# Side-chain recognition between a nanobody and an AraC-type domain

The target was an AraC-type arabinose-binding/dimerisation domain-containing protein from Saccharomonospora.

Target sequence, possibly a single domain of the protein: MSRGPHRELLVLDAGESRDYEPDAWAGLLVVVATGELELETVHGQRQRFAHGSVLTLAGLPLRALRASAPTTLITVGLR

Starting nanobody, numbered sequentially along the chain: EVQLQESGGGLVQAGGSLRLSCAASGSTSRILVMGWYRQAPGKQREVVAVITRDGSEFYVDSVKGRFTISRDNAKNTVYLQMNSLKPEDTAVYYCNVLLRGPLPRHEWGKGTLVTVSS

Here is the predicted structure of the unmutated complex.
């Protein structure tokens, strides 16, 4: 019996910032479907990932996720 | 650093099949995600399919049901089986890996041309 991956949408408004919660991202593939995701490390380094980027976010030394423009992420995991 | 070697591109008639391979070498323990992107002439590069170390897969909608990604962890190799090819699939296909680090980083292969004739 096969089971397909579970997909969810996460929407970030322009200017939205979210604190990084490491356990929220465990086991997930993250696709930037629209917009641009910015990651900020605990040391203040920032990196932007444009639409079409595919990431995993678990276990990173991040402080925050940010969006400068309206951004949609697809998260993919097994149920 | 990780080096990527693609193979399997070529010319095929519409309805045909091709299988792409990409072998990774170097610091392969850092690889989190492997996969394929493509770029058609005059268009932006887009994701086609990716697979995580634990086997989670993602496909762009235009290839679902026709393309299958798979991974041989022992060989650090990712494959893309492309069936029912259409002229619209014509592009340079790039192997890509996402590498572990304080910030994740993508590394790209040189690309392999796939041409689908009508």
């Amino acid at each position: 019996m096969s089971r397909g991956p579970h997909r969810e949408l996460l929407v970030l408004d322009a200017g939205e910032s979210r604190d990084y919660e490491p356990d929220a991202w465990a086991g997930l593939l993250v696709v930037v479907a629209t917009g641009e995701l910015e990651l900020e490390t605990v040391h203040g380094q920032r990196q932007r990932f444009a639409h079409g980027s595919v990431l995993t976010l678990a276990g990173l030394p991040l402080r925050a996720l940010r969006a400068s423009a309206p951004t949609t992420l697809i998260t993919v995991g097994l149920r | 650093e990780v080096q990527l070697q693609e193979s399997g591109g070529g010319l095929v008639q519409a309805g045909g099949s091709l299988r792409l391979s990409c072998a990774a070498s170097g610091s392969t323990s850092r690889i989190l995600v492997m996969g394929w992107y493509r770029q058609a002439p005059g268009k932006q590069r887009e994701v086609v399919a990716v697979i995580t170390r634990d086997g989670s897969e993602f496909y762009v909608d235009s290839v679902k049901g026709r393309f299958t990604i798979s991974r041989d962890n022992a060989k650090n190799t990712v494959y893309l089986q492309m069936n029912s090819l259409k002229p619209e699939d014509t592009a340079v296909y790039y192997c890509n890996v996402l590498l572990r680090g304080p910030l994740p980083r993508h590394e790209w292969g040189k690309g392999t041309l796939v041409t689908v004739s009508s």

All structures and effects on binding described here came from computation rather than experiment.

## Trial 1: Position 57 in CDR2

The first mutation put glycine in place of the nanobody's Glu57, which only grazed target Pro5 and Val76. Predicted binding was essentially unchanged. Glycine stayed marginally in touch with Pro5, and the glutamate side chain had apparently contributed little. The starting design remained the template, the best design so far and the basis for the next trial.

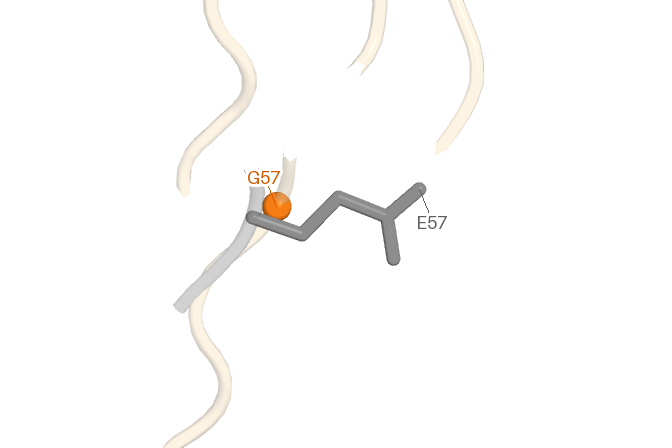
Glycine in place of Glu57, with no target residue near enough to draw; close-ups show the old side chain in gray, the new in orange and target residues in blue. The close-ups each come from a single predicted structure, whose polar contacts are dashed; a bond that most other predictions lack is treated as absent in the text.

## Trial 2: Position 103 in CDR3

Phenylalanine was tried in place of Leu103, which lay against Leu39, Thr41 and Gln47 on the target's strands. The predicted effect was negative, and the mutation was dropped. No reliable binding arrangement emerged, so the cause was uncertain, but a rigid ring may have fitted this surface less well than an aliphatic chain.

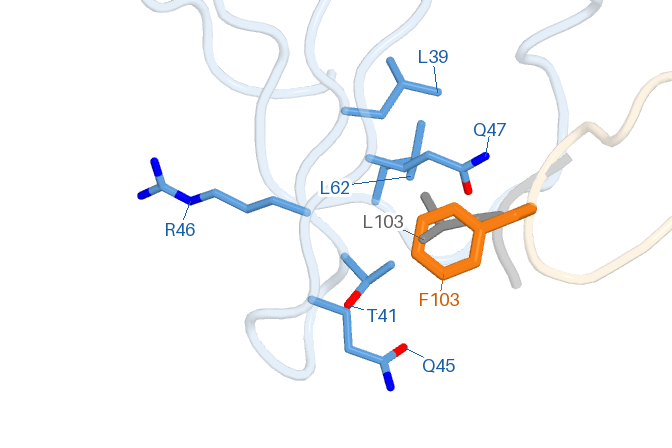
Phenylalanine in place of Leu103, near target Leu39, Thr41 and Gln47.

## Trial 3: Position 58 in CDR2

Isoleucine went in place of Phe58, whose ring rested on target Val31. This was predicted to weaken binding, and phenylalanine stayed. The variant could not be placed confidently on the target. Isoleucine preserved hydrophobicity, which suggested that the ring's reach or flat shape also mattered.

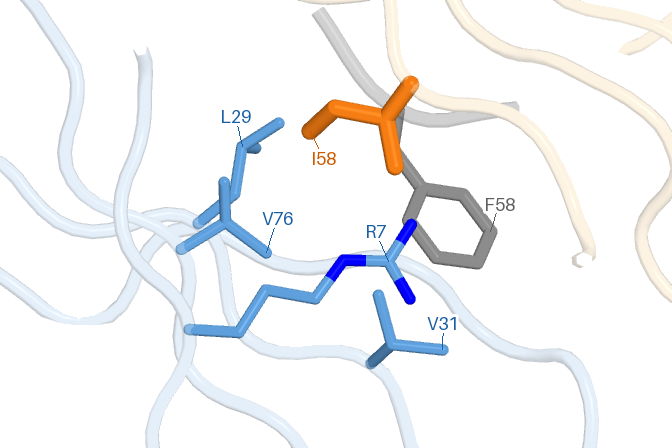
Isoleucine in place of Phe58, with target Arg7, Leu29, Val31 and Val76.

## Trial 4: Position 98 in CDR3

This trial put aspartate in place of Leu98, a nonpolar partner of target Leu55. The predicted effect was strongly negative, and the template was retained. The modelled complex was unreliable, but a carboxylate pressed against leucine would probably give up hydration with little in return.

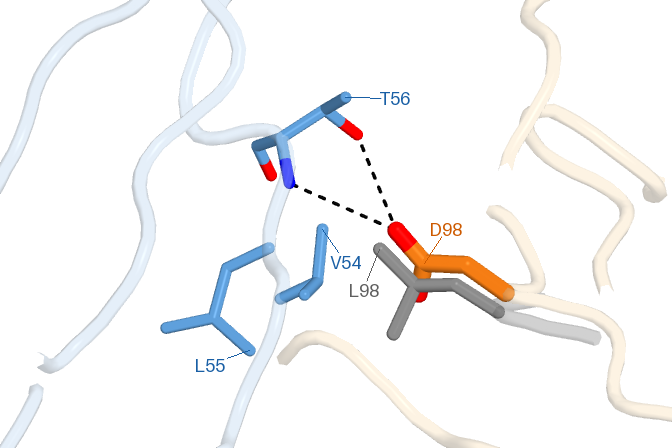
Aspartate in place of Leu98, beside target Val54, Leu55 and Thr56.

## Trial 5: Position 50 in CDR2

Phenylalanine was introduced in place of Val50, which nestled against target Leu29 and Val54. The mutation was expected to hurt binding and was set aside. With no trustworthy structure, crowding was only a plausible explanation: a space suited to valine might not admit a ring.

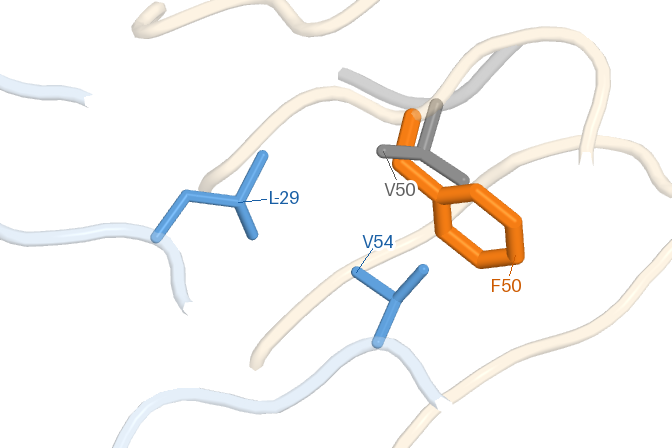
Phenylalanine in place of Val50, next to target Leu29 and Val54.

## Trial 6: Position 50 in CDR2

Next came tryptophan in place of Val50, at the same contact with target Leu29 and Val54. It was predicted to weaken binding greatly, so valine stayed. The binding geometry was again unresolved, although the heavier penalty for the larger ring supported the idea of limited room.

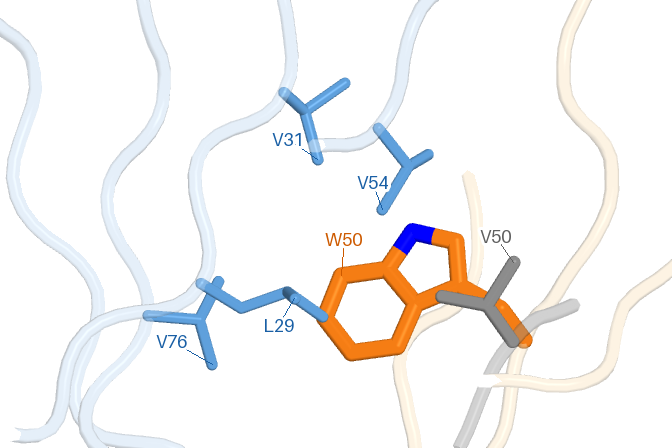
Tryptophan in place of Val50, with target Leu29, Val31, Val54 and Val76.

## Trial 7: Positions 102 and 103 in CDR3

Arginine in place of Pro102 was combined with phenylalanine in place of Leu103. The proline had skimmed target Thr41, Leu60, Pro61 and Leu62, while the leucine met Leu39, Thr41 and Gln47. The pair was expected to hurt badly, and neither mutation was kept. No dependable complex was obtained. Phenylalanine alone had cost less, so arginine appeared to add to the damage, at least in this combination.

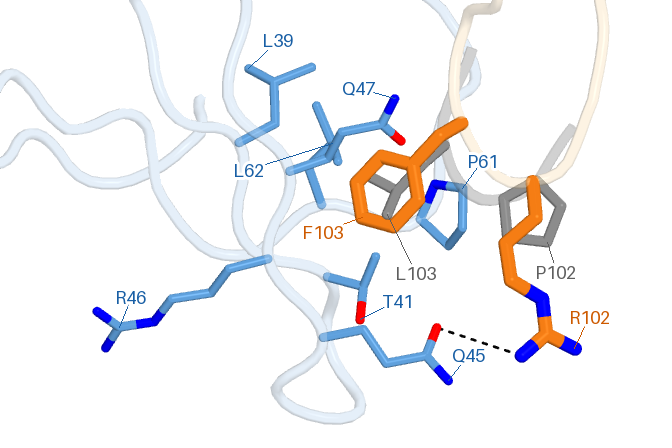
Arginine in place of Pro102 and phenylalanine in place of Leu103, near target Leu39, Thr41, Gln47 and Pro61.

## Trial 8: Position 58 in CDR2

Arginine was tested in place of Phe58, the ring contacting target Val31. The predicted effect was negative, leaving the template as it was. The nanobody's placement was uncertain, but a positive side chain was probably a poor match for a nonpolar patch with the target's own Arg7 nearby.

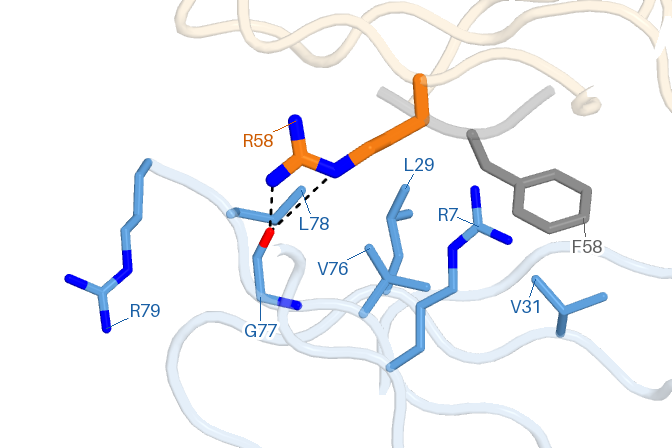
Arginine in place of Phe58, with target Arg7, Leu29, Val31 and Val76.

## Trial 9: Positions 104 and 106 in CDR3

This trial paired phenylalanine in place of Pro104 with tryptophan in place of His106. The proline sat among target Leu39, Phe49, Leu55 and Leu60, and the histidine hydrogen-bonded to the backbone of Val54. Together the mutations were predicted to weaken binding severely, and both were discarded. No convincing arrangement was found. Added bulk or loss of proline's rigidity could have been responsible, but the blame could not be divided.

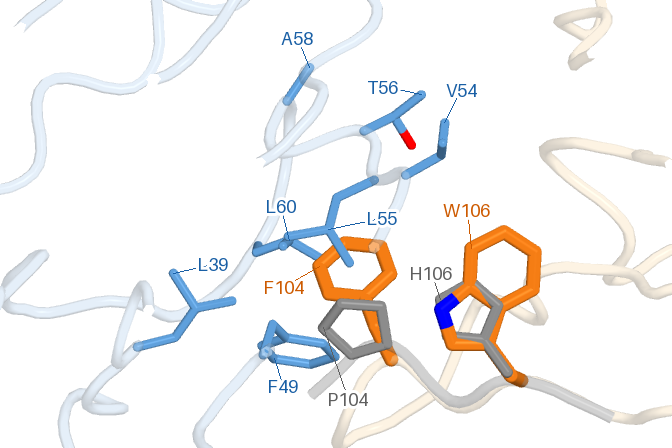
Phenylalanine in place of Pro104 and tryptophan in place of His106, laid onto the earlier design's pose near target Leu39, Phe49, Val54 and Leu55.

## Trial 10: Position 102 in CDR3

Glutamate went in place of Pro102, which had only glancing contact with target Thr41, Leu60, Pro61 and Leu62. The predicted effect was positive, and the variant became the template. Glu102 hydrogen-bonded to His43 and leaned against Pro61, both in target loops. Its carboxylate and short hydrocarbon stem seemed to suit this partly polar surface.

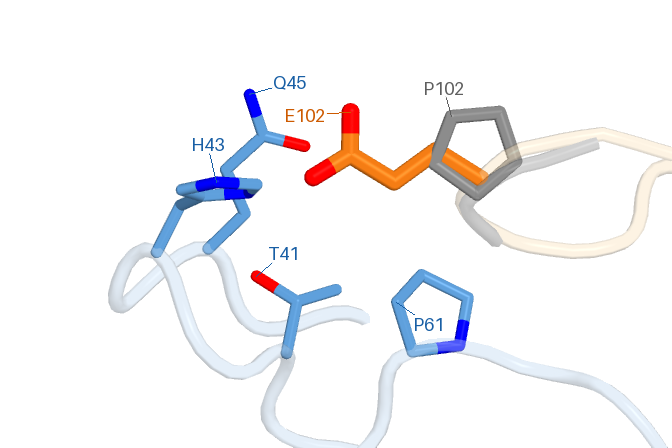
Glutamate in place of Pro102, with target Thr41, His43, Gln45 and Pro61.

## Trial 11: Position 104 in CDR3

Leucine was put in place of Pro104, which in this template touched target Leu39, Phe49 and Leu60. The mutation was expected to hurt and was not adopted. Leucine reached Phe49, Leu55 and Leu60, and its backbone hydrogen-bonded to Gln47. However, the Leu39 contact disappeared, as did the hold of nanobody Glu102 on His43 and Pro61 and a hydrogen bond from framework Tyr37 to the target's Val54 backbone. Proline had probably shaped the loop for its neighbours.

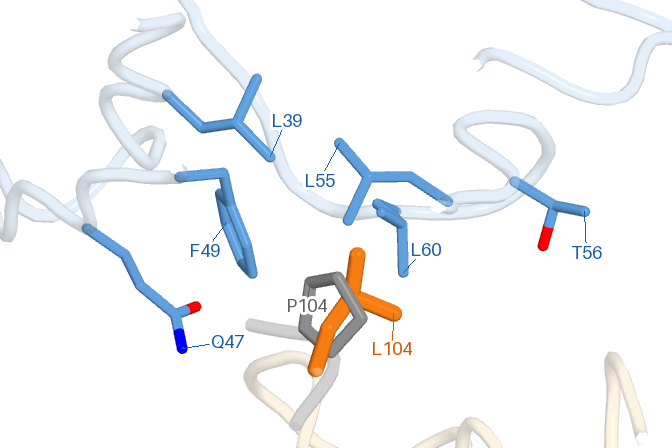
Leucine in place of Pro104, among target Leu39, Gln47, Phe49, Leu55 and Leu60.

## Trial 12: Position 52 in CDR2

Serine was tried in place of Thr52, which lay against target Leu29. This was predicted to strengthen binding and was carried into the template. Serine kept the contact, and nanobody Ser56 now met Leu29 as well. Removing a methyl group may have let CDR2 settle more comfortably, though the contacts gave only modest evidence for this.

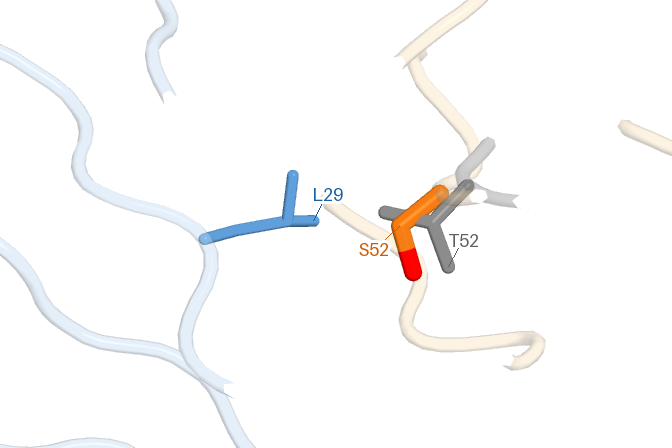
Serine in place of Thr52, beside target Leu29.

## Trial 13: Position 106 in CDR3

The mutation here was tyrosine in place of His106, a hydrogen-bond partner of the target's Val54 backbone. It was expected to help, and it joined the template. Tyrosine preserved that bond and added contact with Phe49, while nanobody Pro104 regained Leu55. These gains apparently outweighed the loss of contacts from nanobody Val47 to Val54 and Val50 to Leu29, and of Tyr59's backbone hydrogen bond to Arg7.

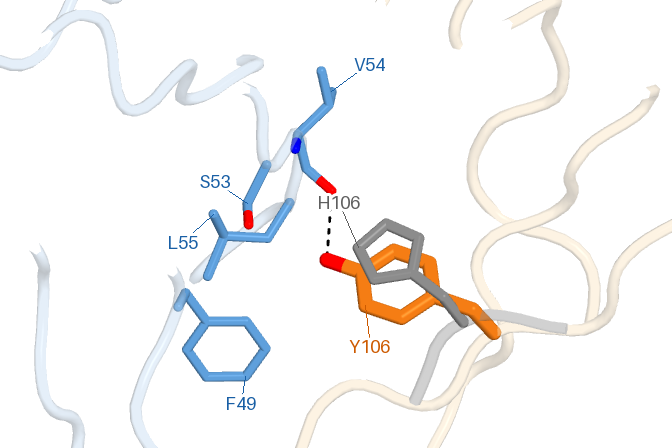
Tyrosine in place of His106, with target Phe49, Ser53, Val54 and Leu55.

## Trial 14: Position 59 in CDR2

Aspartate was placed at position 59, in place of a tyrosine that now just brushed target Arg7. The predicted effect was neutral, so Tyr59 stayed. Aspartate formed a salt bridge and a backbone hydrogen bond with Arg7, while nanobody Phe58 reached Val76 and Tyr106 rested against Val54. These additions did not explain the flat outcome, although the cost of dehydrating charges can offset a salt bridge.

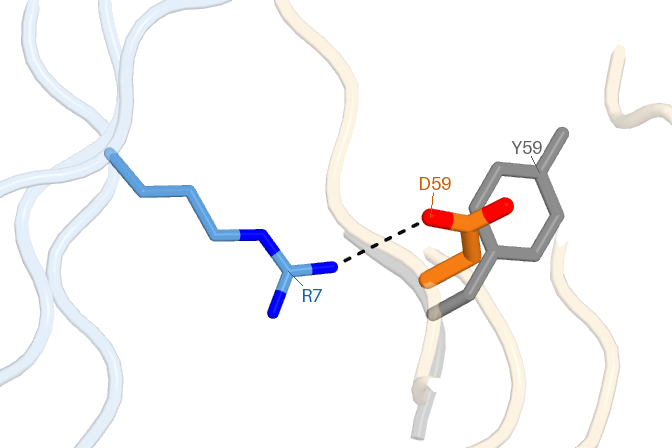
Aspartate in place of Tyr59, beside target Arg7.

## Trial 15: Position 58 in CDR2

Tyrosine went in place of Phe58, which by now contacted target Arg7, Val31 and Ile74. Little change in binding was predicted, and the template kept phenylalanine. Tyrosine retained Val31 and Ile74 and exchanged Arg7 for Val76. Set beside the isoleucine and arginine results, this suggested that the aromatic ring mattered and the hydroxyl was merely tolerated.

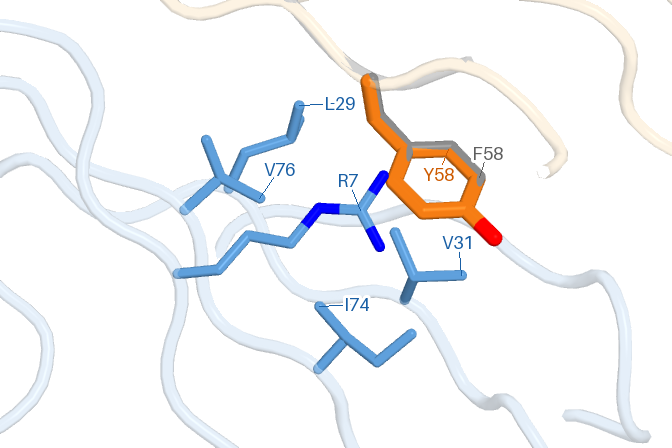
Tyrosine in place of Phe58, with target Arg7, Val31, Ile74 and Val76.

## Trial 16: Position 103 in CDR3

Asparagine was introduced in place of Leu103, still seated against target Leu39, Thr41 and Gln47. The predicted effect was sharply negative, and the mutation was rejected. Asparagine scarcely reached Gln45 and Gln47. Nanobody Glu102 lost Pro61 and Pro104 lost Leu39 and Phe49, while in CDR1 Leu32 picked up Leu60 and Val33 picked up Leu55 and Thr56. The shift suggested that a nonpolar side chain at 103 anchored CDR3.

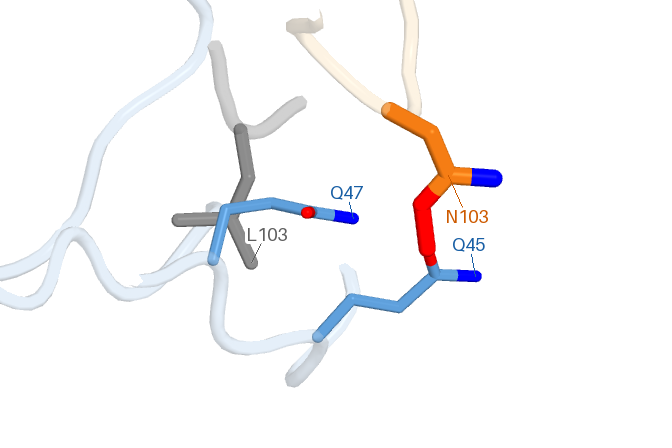
Asparagine in place of Leu103, with the old binder laid onto the new pose near target Gln45 and Gln47.

## Trial 17: Position 98 in CDR3

Lysine was tested in place of Leu98, which bore against target Leu55 and Thr56. It was expected to hurt considerably, and leucine remained. Lysine kept both contacts and hydrogen-bonded to Thr56, and nanobody Glu102 recovered a hydrogen bond to His43 that the template had lost. The contacts alone therefore did not account for the outcome. Since aspartate had also fared badly, partly burying a charge of either sign here was probably costly.

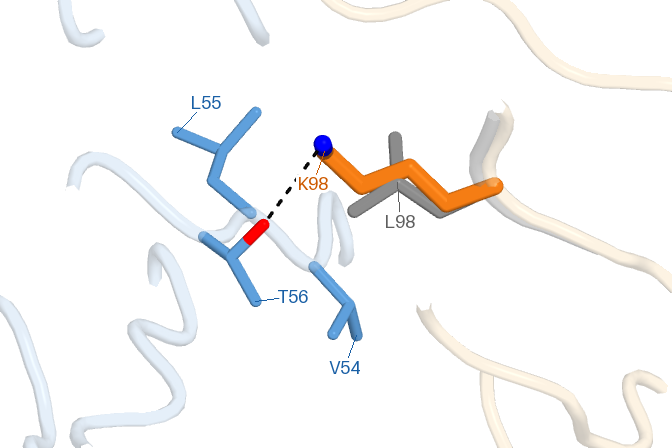
Lysine in place of Leu98, next to target Val54, Leu55 and Thr56.

## Trial 18: Positions 103 and 105 in CDR3

Methionine in place of Leu103 was combined with serine in place of Arg105. The leucine touched target Leu39, Thr41 and Gln47, whereas the arginine had no consistent partner. The pair was predicted to strengthen binding, and both were kept. Methionine held leucine's contacts and extended to Gln45 and Phe49, while serine also lacked a lasting partner. Elsewhere, nanobody Gln44 hydrogen-bonded to target His51 and Phe58 gained Val76. A flexible nonpolar chain may have followed the surface better, but neither mutation was tested alone, so the credit belonged to the pair.

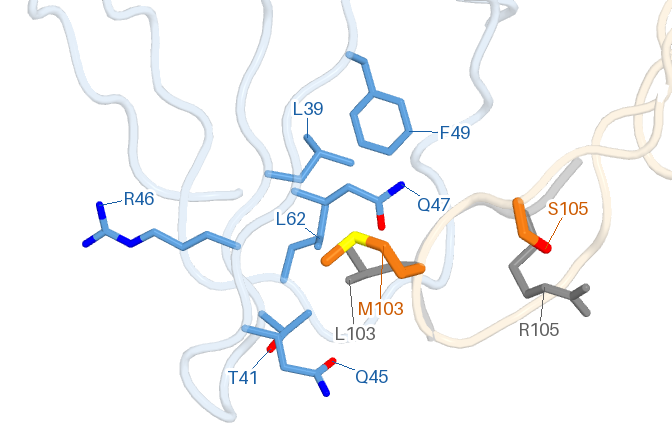
Methionine in place of Leu103 and serine in place of Arg105, with target Leu39, Thr41, Gln45, Gln47 and Phe49.

## The resulting design

The variant from trial 18 was the best overall, carrying Ser52, Glu102, Met103, Ser105 and Tyr106. It was predicted to bind far better than the starting nanobody, and its interface was modelled with confidence.

Final sequence: EVQLQESGGGLVQAGGSLRLSCAASGSTSRILVMGWYRQAPGKQREVVAVISRDGSEFYVDSVKGRFTISRDNAKNTVYLQMNSLKPEDTAVYYCNVLLRGEMPSYEWGKGTLVTVSS

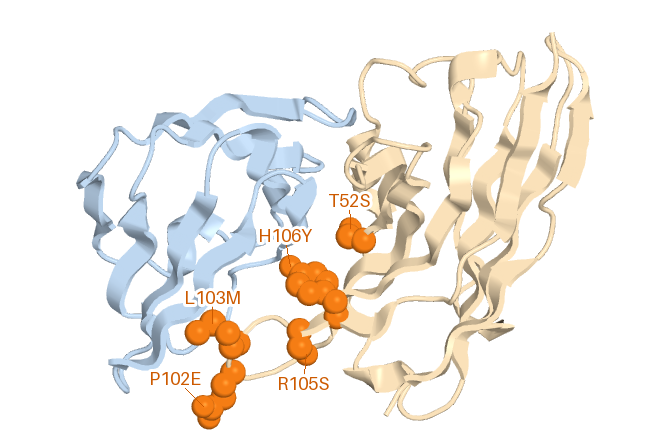
The whole final complex, with the target in pale blue, the nanobody in pale orange and side chains that differ from the start as orange spheres.

## What the target asked of a binder

The predictions favored a closely fitted, largely nonpolar CDR3 against target Leu39, Phe49, Leu55 and Leu60. In the nanobody this meant leucine at 98, proline at 104 and a flexible nonpolar chain at 103, either leucine or methionine, the latter tested only with Ser105. Tyrosine at 106 combined contact with Phe49 and a hydrogen bond to the Val54 backbone. Glutamate suited 102, where its contact with Pro61 persisted in the final model although its bond to His43 did not.

In CDR2, the predictions favored small side chains near target Leu29, with valine at 50 and serine at 52, and an aromatic ring at 58 over Val31, Ile74 and Val76. Nanobody Val33 also covered Leu29. The framework supplied polar links, from Tyr37 to the target's Gly52 backbone, Gln44 to His51 and Asp61 to Arg7, though these positions were never varied.

The mutations to avoid, by the same predictions, were a charge at 98, large rings at 50, isoleucine or arginine at 58, phenylalanine or asparagine at 103, and replacement of Pro104. Additional hydrogen bonds or a salt bridge did not by themselves improve predicted binding, and the gains came where the existing nonpolar fit was largely preserved.